# Antibody Fv mutants against an Oscillospiraceae HPr domain-containing protein

The target was an HPr domain-containing protein from Oscillospiraceae.

Target sequence: MIQKTFTLHSQYGFHLRPAQVMVETMTPFASDIHIQTGNDSEADAKSLLGLMSLGLADRQSVQVEISGSDEAEAMSAMEQLFQTNFGE

Starting Fv, numbered sequentially along each chain: VH: QVQLVQSGAEVKKPGSSVKVSCKASGGYFVVDSISWVRQAPGQGLEYLGWITALLDITKYNEKFKGRVTITADKSTSTAYMELSSLRSEDTAVYYCARDAEDEETNTILQYWGQGTMVTVSS VL: DVVMTQSPLSLPVTLGQPASISCRSSQSLVSGVHITYLYWFQQRPGQSPRRLIYKVSNRDSGVPDRFSGSGSGTDFTLKISRVEAEDVGVYYCMQDITIIWTFGQGTKLEIK

Predicted structure:
């Protein structure tokens, strides 16, 4: 299990486009991938409805936890997504 | 089956405002990006703006800045577009479009309302 | 603003023959995650627009396989391999890289 915190940089929040990019990027990995927003809200990074329900806003801090056989590769892909702002 | 039903046709005088509604029925709208497009008679498509219903964040085509207000009521699955200071050039059919996840295919489908004719005449 | 330019604007076609519509954008439609945000719409007479093709070449659900999209960067094409009577209408390309949609002028397809 590895974990890392990211800051979302999107003036429109985590709307449909970045959410779909995350799901498509993360679904091929075997690992369990969880997104947490502070104390009460969490979602599976492979669940579009779950991600959208988080209501992630611009400049919001996000904790990602990845557990599985390919957890290192999955975290690397996650880092790329946040570095590129999901292509926005 | 998802359907988008828009409010009925309106005839307005110049200088007034119009508010068009777009209600979803027969579907699930947690994942909901709502866009508004208009089409003047015999003309092409022109984008007005967009709202993310969950975050209540809007973006407008700068051409309409100051005259267009887009809102959503999540509890009734209804989006609204209000256009103020109407002119004859605003005579058009106004469409809403919504993105929704199809749980059966796990894809994002795009649905369009039937259109609302707004006529601005003196 | 991203300007979308279609050609031709009027396209009379004989039933059963192919049709081709070009679309050019004033800037690249490719994102930093290598997705190209180019879409095609069909509007049949008296109807609302319908999305046909998303992200250059992907057909929406229920779109016949005689419709195909291609292109890259700034130059895109919609092809209909064999035009049928139901294909009459206006076709629009659209960009969504800026989240503010801009449409091409439209191409009116008619049976001659």
């Amino acid at each position: 299990m590895i974990q890392k915190t990211f800051t979302l940089h999107s003036q429109y929040g985590f709307h449909l486009r970045p959410a779909q990019v995350m799901v498509e990027t993360m679904t091929p990995f075997a690992s369990d991938i969880h997104i947490q927003t502070g104390n009460d809200s969490e979602a599976d990074a492979k669940s579009l409805l779950g991600l959208m329900s988080l209501g992630l806003a611009d400049r919001q801090s996000v904790q990602v936890e990845i557990s599985g056989s390919d957890e290192a590769e999955a975290m690397s892909a996650m880092e790329q997504l946040f570095q590129t702002n999901f292509g926005e | 089956q998802v359907q988008l039903v828009q409010s009925g046709a309106e005839v307005k005088k110049p200088g007034s405002s119009v508010k068009v509604s777009c209600k979803a029925s027969g579907g699930y709208f947690v994942v909901d990006s709502i866009s508004w497009v208009r089409q003047a008679p015999g003309q092409g498509l022109e984008y007005l703006g967009w709202i993310t219903a969950l975050l209540d964040i809007t973006k407008y085509n700068e051409k309409f800045k100051g005259r267009v207000t887009i809102t959503a009521d999540k509890s009734t699955s209804t989006a609204y577009m209000e256009l103020s200071s109407l002119r004859s050039e605003d005579t058009a059919v106004y469409y809403c479009a919504r993105d929704a996840e199809d749980e059966e295919t796990n894809t994002i489908l795009q649905y369009w309302g039937q259109g609302t004719m707004v006529t601005v005449s003196s | 603003d991203v300007v979308m330019t279609q050609s031709p604007l009027s396209l009379p076609v004989t039933l059963g023959q192919p049709a081709s519509i070009s679309c050019r954008s004033s800037q690249s439609l490719v994102s930093g995650v290598h997705i190209t945000y180019l879409y095609w719409f069909q509007q049949r007479p008296g109807q609302s627009p319908r999305r046909l093709i998303y992200k250059v070449s992907n057909r929406d659900s229920g779109v016949p396989d005689r419709f195909s999209g291609s292109g890259s960067g700034t130059d895109f094409t919609l092809k209909i391999s064999r035009v049928e009577a139901e294909d009459v209408g206006v076709y629009y390309c659209m960009q969504d890289i800026t989240i503010i949609w801009t449409f091409g002028q439209g191409t009116k397809l008619e049976i001659k």

Every structure and binding effect described here was computed rather than measured.

## 1. VH K59F

With VH K59F, the binder was predicted to bind the target far less tightly than the starting design. Lys59 in CDR-H2 had packed against target Tyr12 and hydrogen-bonded to it. A phenylalanine side chain cannot make that bond, but the mutant could not be placed reliably, so the cause remained uncertain.

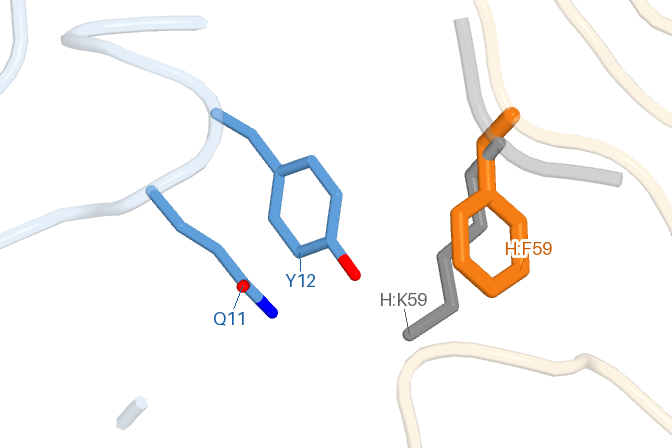
VH K59F overlaid on the earlier pose near target Gln11 and Tyr12, with the old side chain gray, the new one orange and target residues blue. Throughout, dashed lines are the polar contacts of just the one model drawn; some don't hold up in repeat predictions, and the text doesn't count them.

## 2. VL D96E

With VL D96E applied, predicted binding was sharply reduced. Asp96 in CDR-L3 had held target Arg17 through a salt bridge and a backbone hydrogen bond, whereas the mutant had no dependable bound structure. Glutamate kept the charge, which suggested that its extra length was the problem.

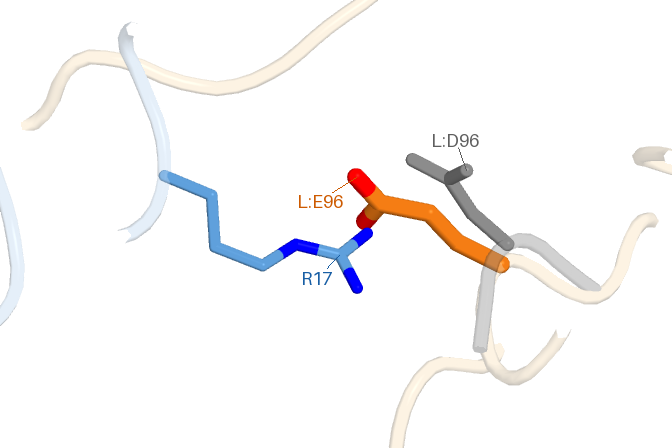
VL D96E overlaid on the earlier pose, beside target Arg17.

## 3. VL I97D

VL I97D greatly weakened modelled binding. Ile97 in CDR-L3 had only grazed target Arg17, and the mutant's position on the target was uncertain. So slight a contact did not explain the loss, though a second acid beside VL Asp96 may have disturbed the loop.

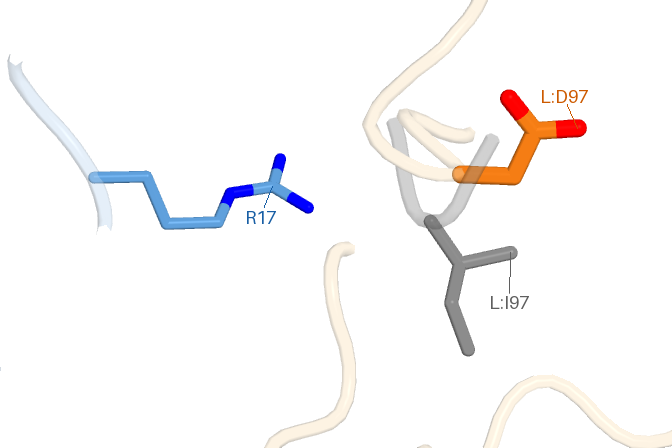
VL I97D superimposed on the earlier pose, with target Arg17.

## 4. VL I99L

With VL I99L, the binder's predicted affinity rose. Ile99 in CDR-L3 had packed against target Tyr12; leucine kept that contact and also reached target His15 and Arg17. Moving the branch one carbon outward probably let the same hydrophobic bulk fit this patch better. This mutant became the working design.

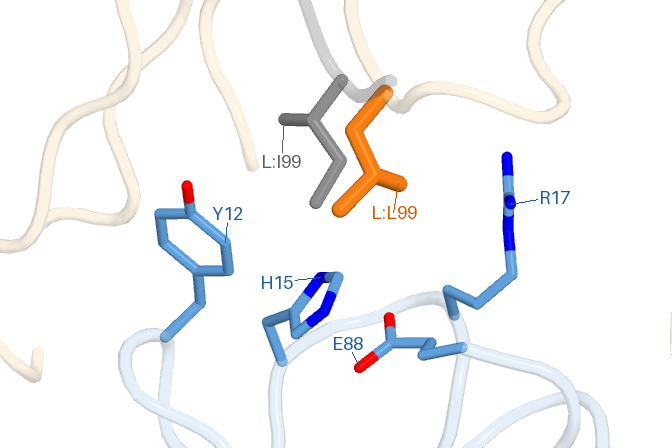
VL I99L among target Tyr12, His15, Arg17 and Glu88.

## 5. VH I108D

Computed affinity after VH I108D stood far below that of the working design. Ile108 in CDR-H3 had rested against target Leu16 and Leu48. Aspartate hydrogen-bonded to target Gln20 instead, and the binder shifted. The new bond apparently could not repay the lost packing and the cost of a charge near leucines.

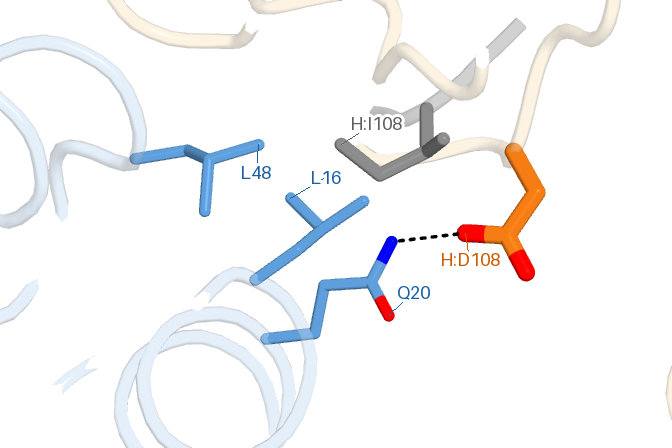
VH I108D with target Leu16, Gln20 and Leu48.

## 6. VL V33K

With VL V33K, the modelled binder appeared to hold the target much less tightly. Val33 in CDR-L1 had nestled against target Val21, Phe86 and Gly87. No convincing complex emerged with lysine, whose long, charged side chain probably suited this largely nonpolar patch poorly.

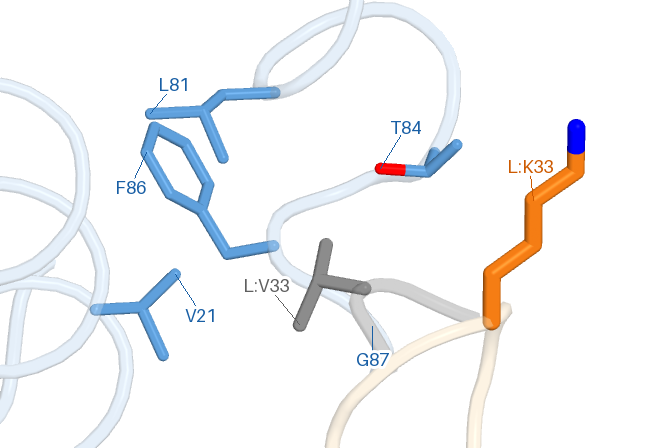
VL V33K overlaid on the earlier pose, near target Val21, Phe86 and Gly87.

## 7. VL D96W

With VL D96W applied, binding was expected to be much reduced. Tryptophan removed the charge that had paired with target Arg17, and the binding mode became uncertain. Together with VL D96E, this suggested that the position needed both a negative charge and a short side chain.

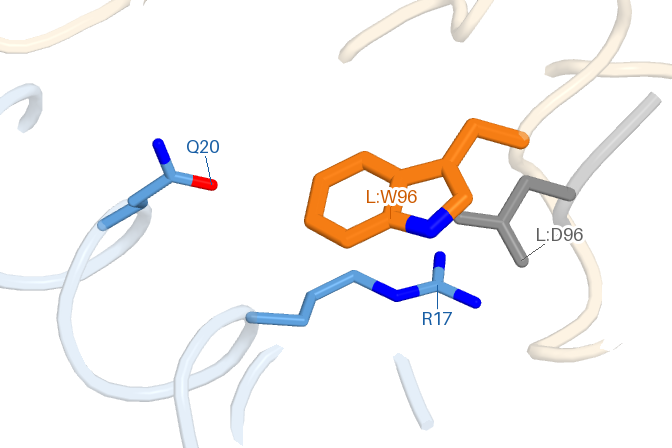
VL D96W beside target Arg17 and Gln20.

## 8. VL Y37Q

VL Y37Q severely weakened predicted binding. Tyr37 in CDR-L1 had lain against target Arg17, and the mutant could not be positioned with confidence. An aromatic ring offers arginine a broad, flat surface that glutamine probably could not replace.

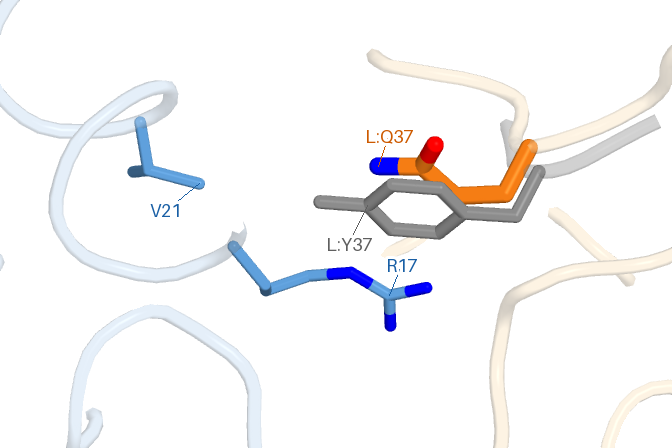
VL Y37Q superimposed on the earlier pose, with target Arg17 and Val21.

## 9. VH T52E

With VH T52E, computed affinity for the target rose. In the working design, Thr52 in CDR-H2 had made no consistent contact. Glutamate packed against target His15 and Leu16 and hydrogen-bonded to His15 and the Leu16 backbone, while VH Leu55 moved from target Gly55 to His15. Target Tyr12 lost its packing with VH Trp50 and its hydrogen bond with VH Lys59, but the reach of the longer side chain apparently outweighed this. The change was carried forward.

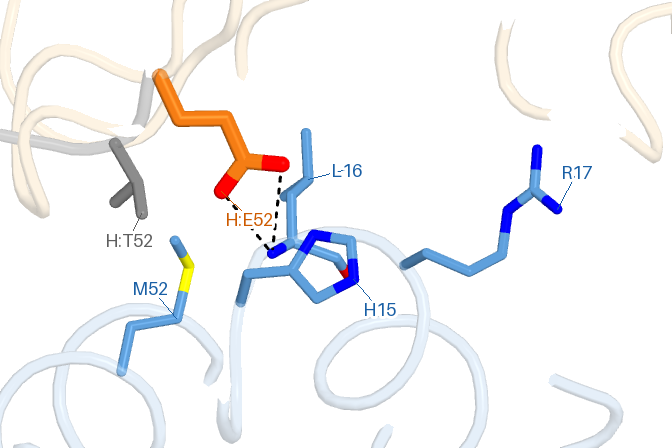
VH T52E with target His15, Leu16, Arg17 and Met52.

## 10. VH L55N

Predicted affinity after VH L55N stood about level with that of the working design. This CDR-H2 position exchanged packing against target His15 for a hydrogen bond to the backbone of target Met52. Target His15 also gained contact with VL Leu99 but lost its bond to VH Glu52. The trades seemed to cancel, and leucine stayed.

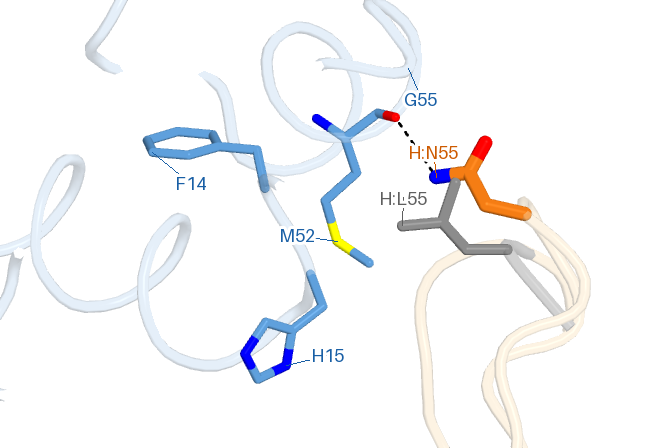
VH L55N near target Phe14, His15, Met52 and Gly55.

## 11. VH D32K

With VH D32K, the binder was predicted to bind far less tightly. Neither residue at this CDR-H1 position touched the target consistently, so the charge reversal probably acted indirectly. VH Glu52 lost its hydrogen bonds to target His15 and the Leu16 backbone, and VH Val31 left target Leu49. Contacts gained by VH Lys59, VH Ile108 and VL Leu99 evidently did not compensate.

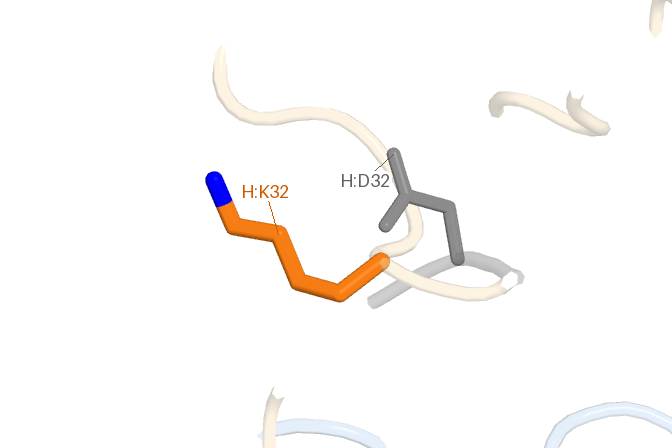
VH D32K with the old binder overlaid on the new pose and no target residue close enough to draw.

## 12. VH V31I

With VH V31I applied, modelled binding was roughly maintained. Val31 in CDR-H1 had touched target Leu48, Leu49 and Met52. Isoleucine kept the latter two, while VH Ile108 picked up Leu48, so the hydrophobic patch seemed similarly covered. The change was not kept.

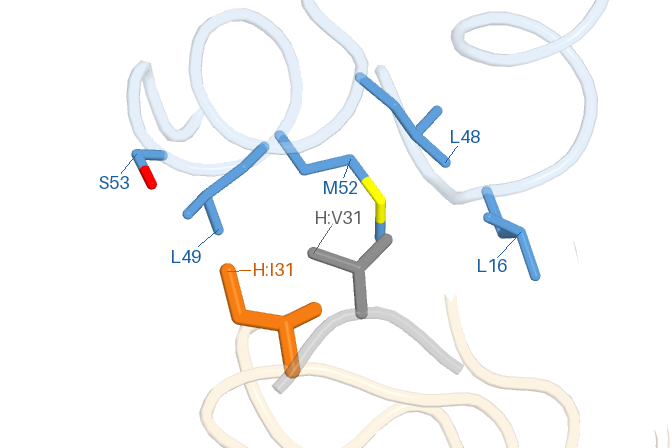
VH V31I facing target Leu48, Leu49 and Met52.

## 13. VL Y37Q

VL Y37Q, now made on the design carrying VH T52E, again greatly weakened predicted binding. This time glutamine lay against target Arg17, as tyrosine had. The contacts alone therefore did not explain the loss, which pointed to a need for the ring itself.

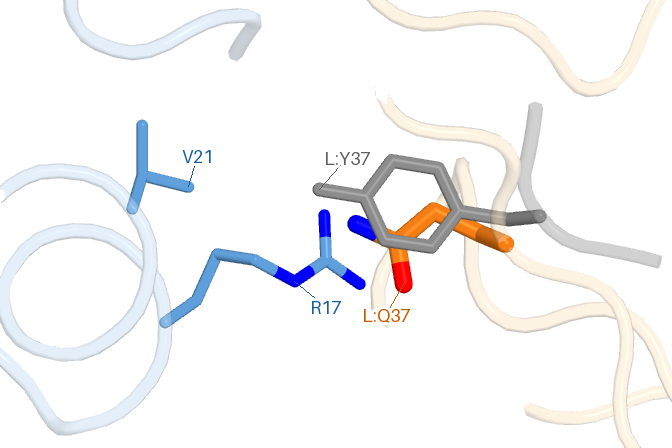
VL Y37Q beside target Arg17 and Val21.

## 14. VH V30E

With VH V30E, predicted affinity stayed about where it was. Val30 in CDR-H1 had touched target Leu49, whereas glutamate found no lasting partner. Among other rearrangements, VH Val31 also left Leu49 and VH Tyr28 took it up, perhaps offsetting the loss. Valine was retained.

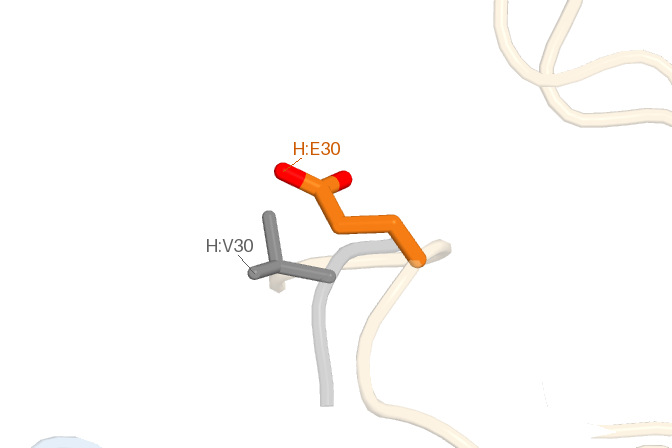
VH V30E with the old binder overlaid on the new pose and no target residue within drawing range.

## 15. VH V30L

Computed affinity after VH V30L was roughly level with that of the working design. Leucine also gave up the contact with target Leu49, suggesting that this position contributed little. The working design stayed as it was.

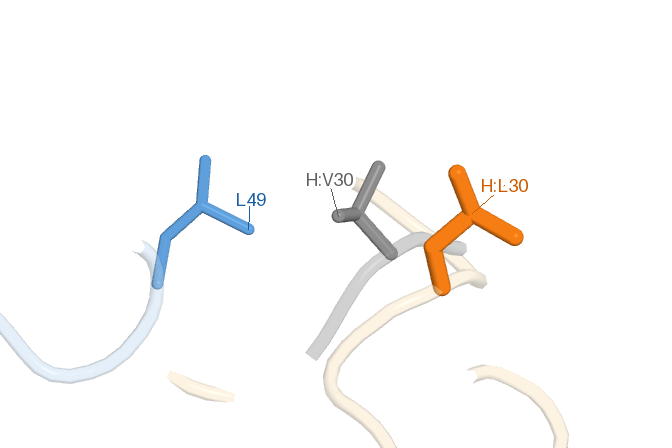
VH V30L near target Leu49.

## 16. VH I108L

With VH I108L, the modelled binder appeared to bind more tightly. In the working design, Ile108 in CDR-H3 had packed only against target Gln20; leucine kept this and reached target Leu16. Set beside the aspartate mutant, this suggested a hydrophobic site where shape also mattered. The change was kept.

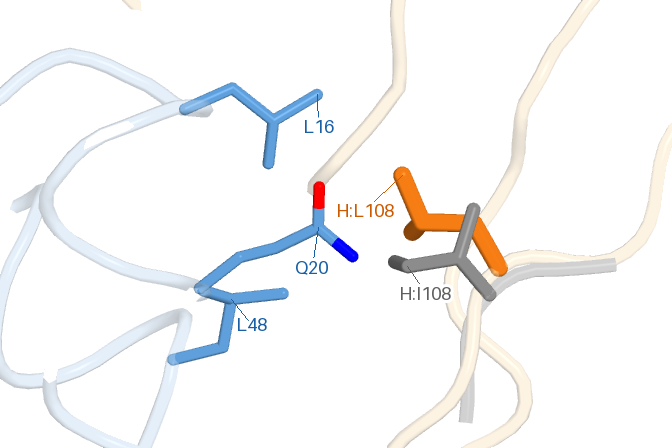
VH I108L with target Leu16, Gln20 and Leu48.

## 17. VH E101V

With VH E101V applied, predicted binding was enhanced. Glu101 in CDR-H3 had leaned on target Leu48, and valine covered both Leu48 and Leu49, probably suiting them better than a carboxylate. VH Tyr28, Trp50 and Leu55 gained packing, VH Val31 and Leu54 lost some, and VH Glu52 lost its hydrogen bond to target His15. The change joined the working design.

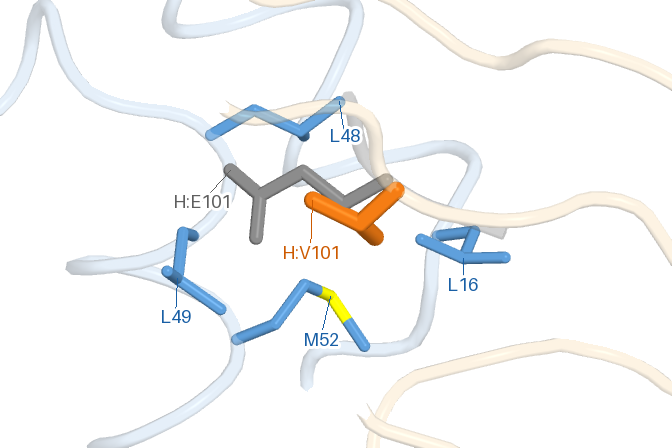
VH E101V with the old binder overlaid on the new pose, near target Leu16, Leu48, Leu49 and Met52.

## The final design and what the target favored

The best design combined VH T52E/E101V/I108L with VL I99L. Its predicted binding was far better than that of the starting design, and its interface was modelled with confidence.

Final sequence: VH: QVQLVQSGAEVKKPGSSVKVSCKASGGYFVVDSISWVRQAPGQGLEYLGWIEALLDITKYNEKFKGRVTITADKSTSTAYMELSSLRSEDTAVYYCARDAVDEETNTLLQYWGQGTMVTVSS VL: DVVMTQSPLSLPVTLGQPASISCRSSQSLVSGVHITYLYWFQQRPGQSPRRLIYKVSNRDSGVPDRFSGSGSGTDFTLKISRVEAEDVGVYYCMQDITLIWTFGQGTKLEIK

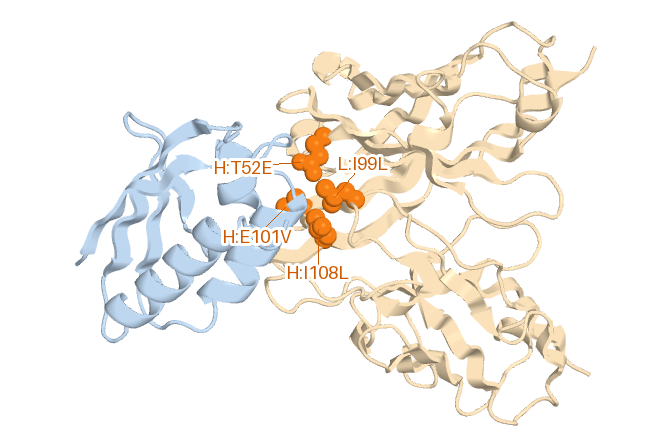
The final complex, with the target pale blue, the binder pale orange and side chains that differ from the start as orange spheres.

Around target Arg17, the predictions favored a short acid at VL 96 and an aromatic ring at VL 37, with isoleucine retained at VL 97. Around target Tyr12 and His15, they favored VL Leu99, VH Lys59 and a glutamate at VH 52, long enough to hydrogen-bond to the target's Leu16 backbone. The nonpolar patches favored aliphatic side chains: VH Val101 and Leu108 over target Leu16, Leu48 and Leu49, and VL Val33 against target Val21 and Phe86.

VH 30, 31 and 55 tolerated the changes tried, without gain. The predictions disfavored charges on the nonpolar patches, a larger residue at VL 96, glutamine at VL 37, aspartate at VL 97, phenylalanine at VH 59 and charge reversal at VH 32, even though that last position made no lasting contact with the target.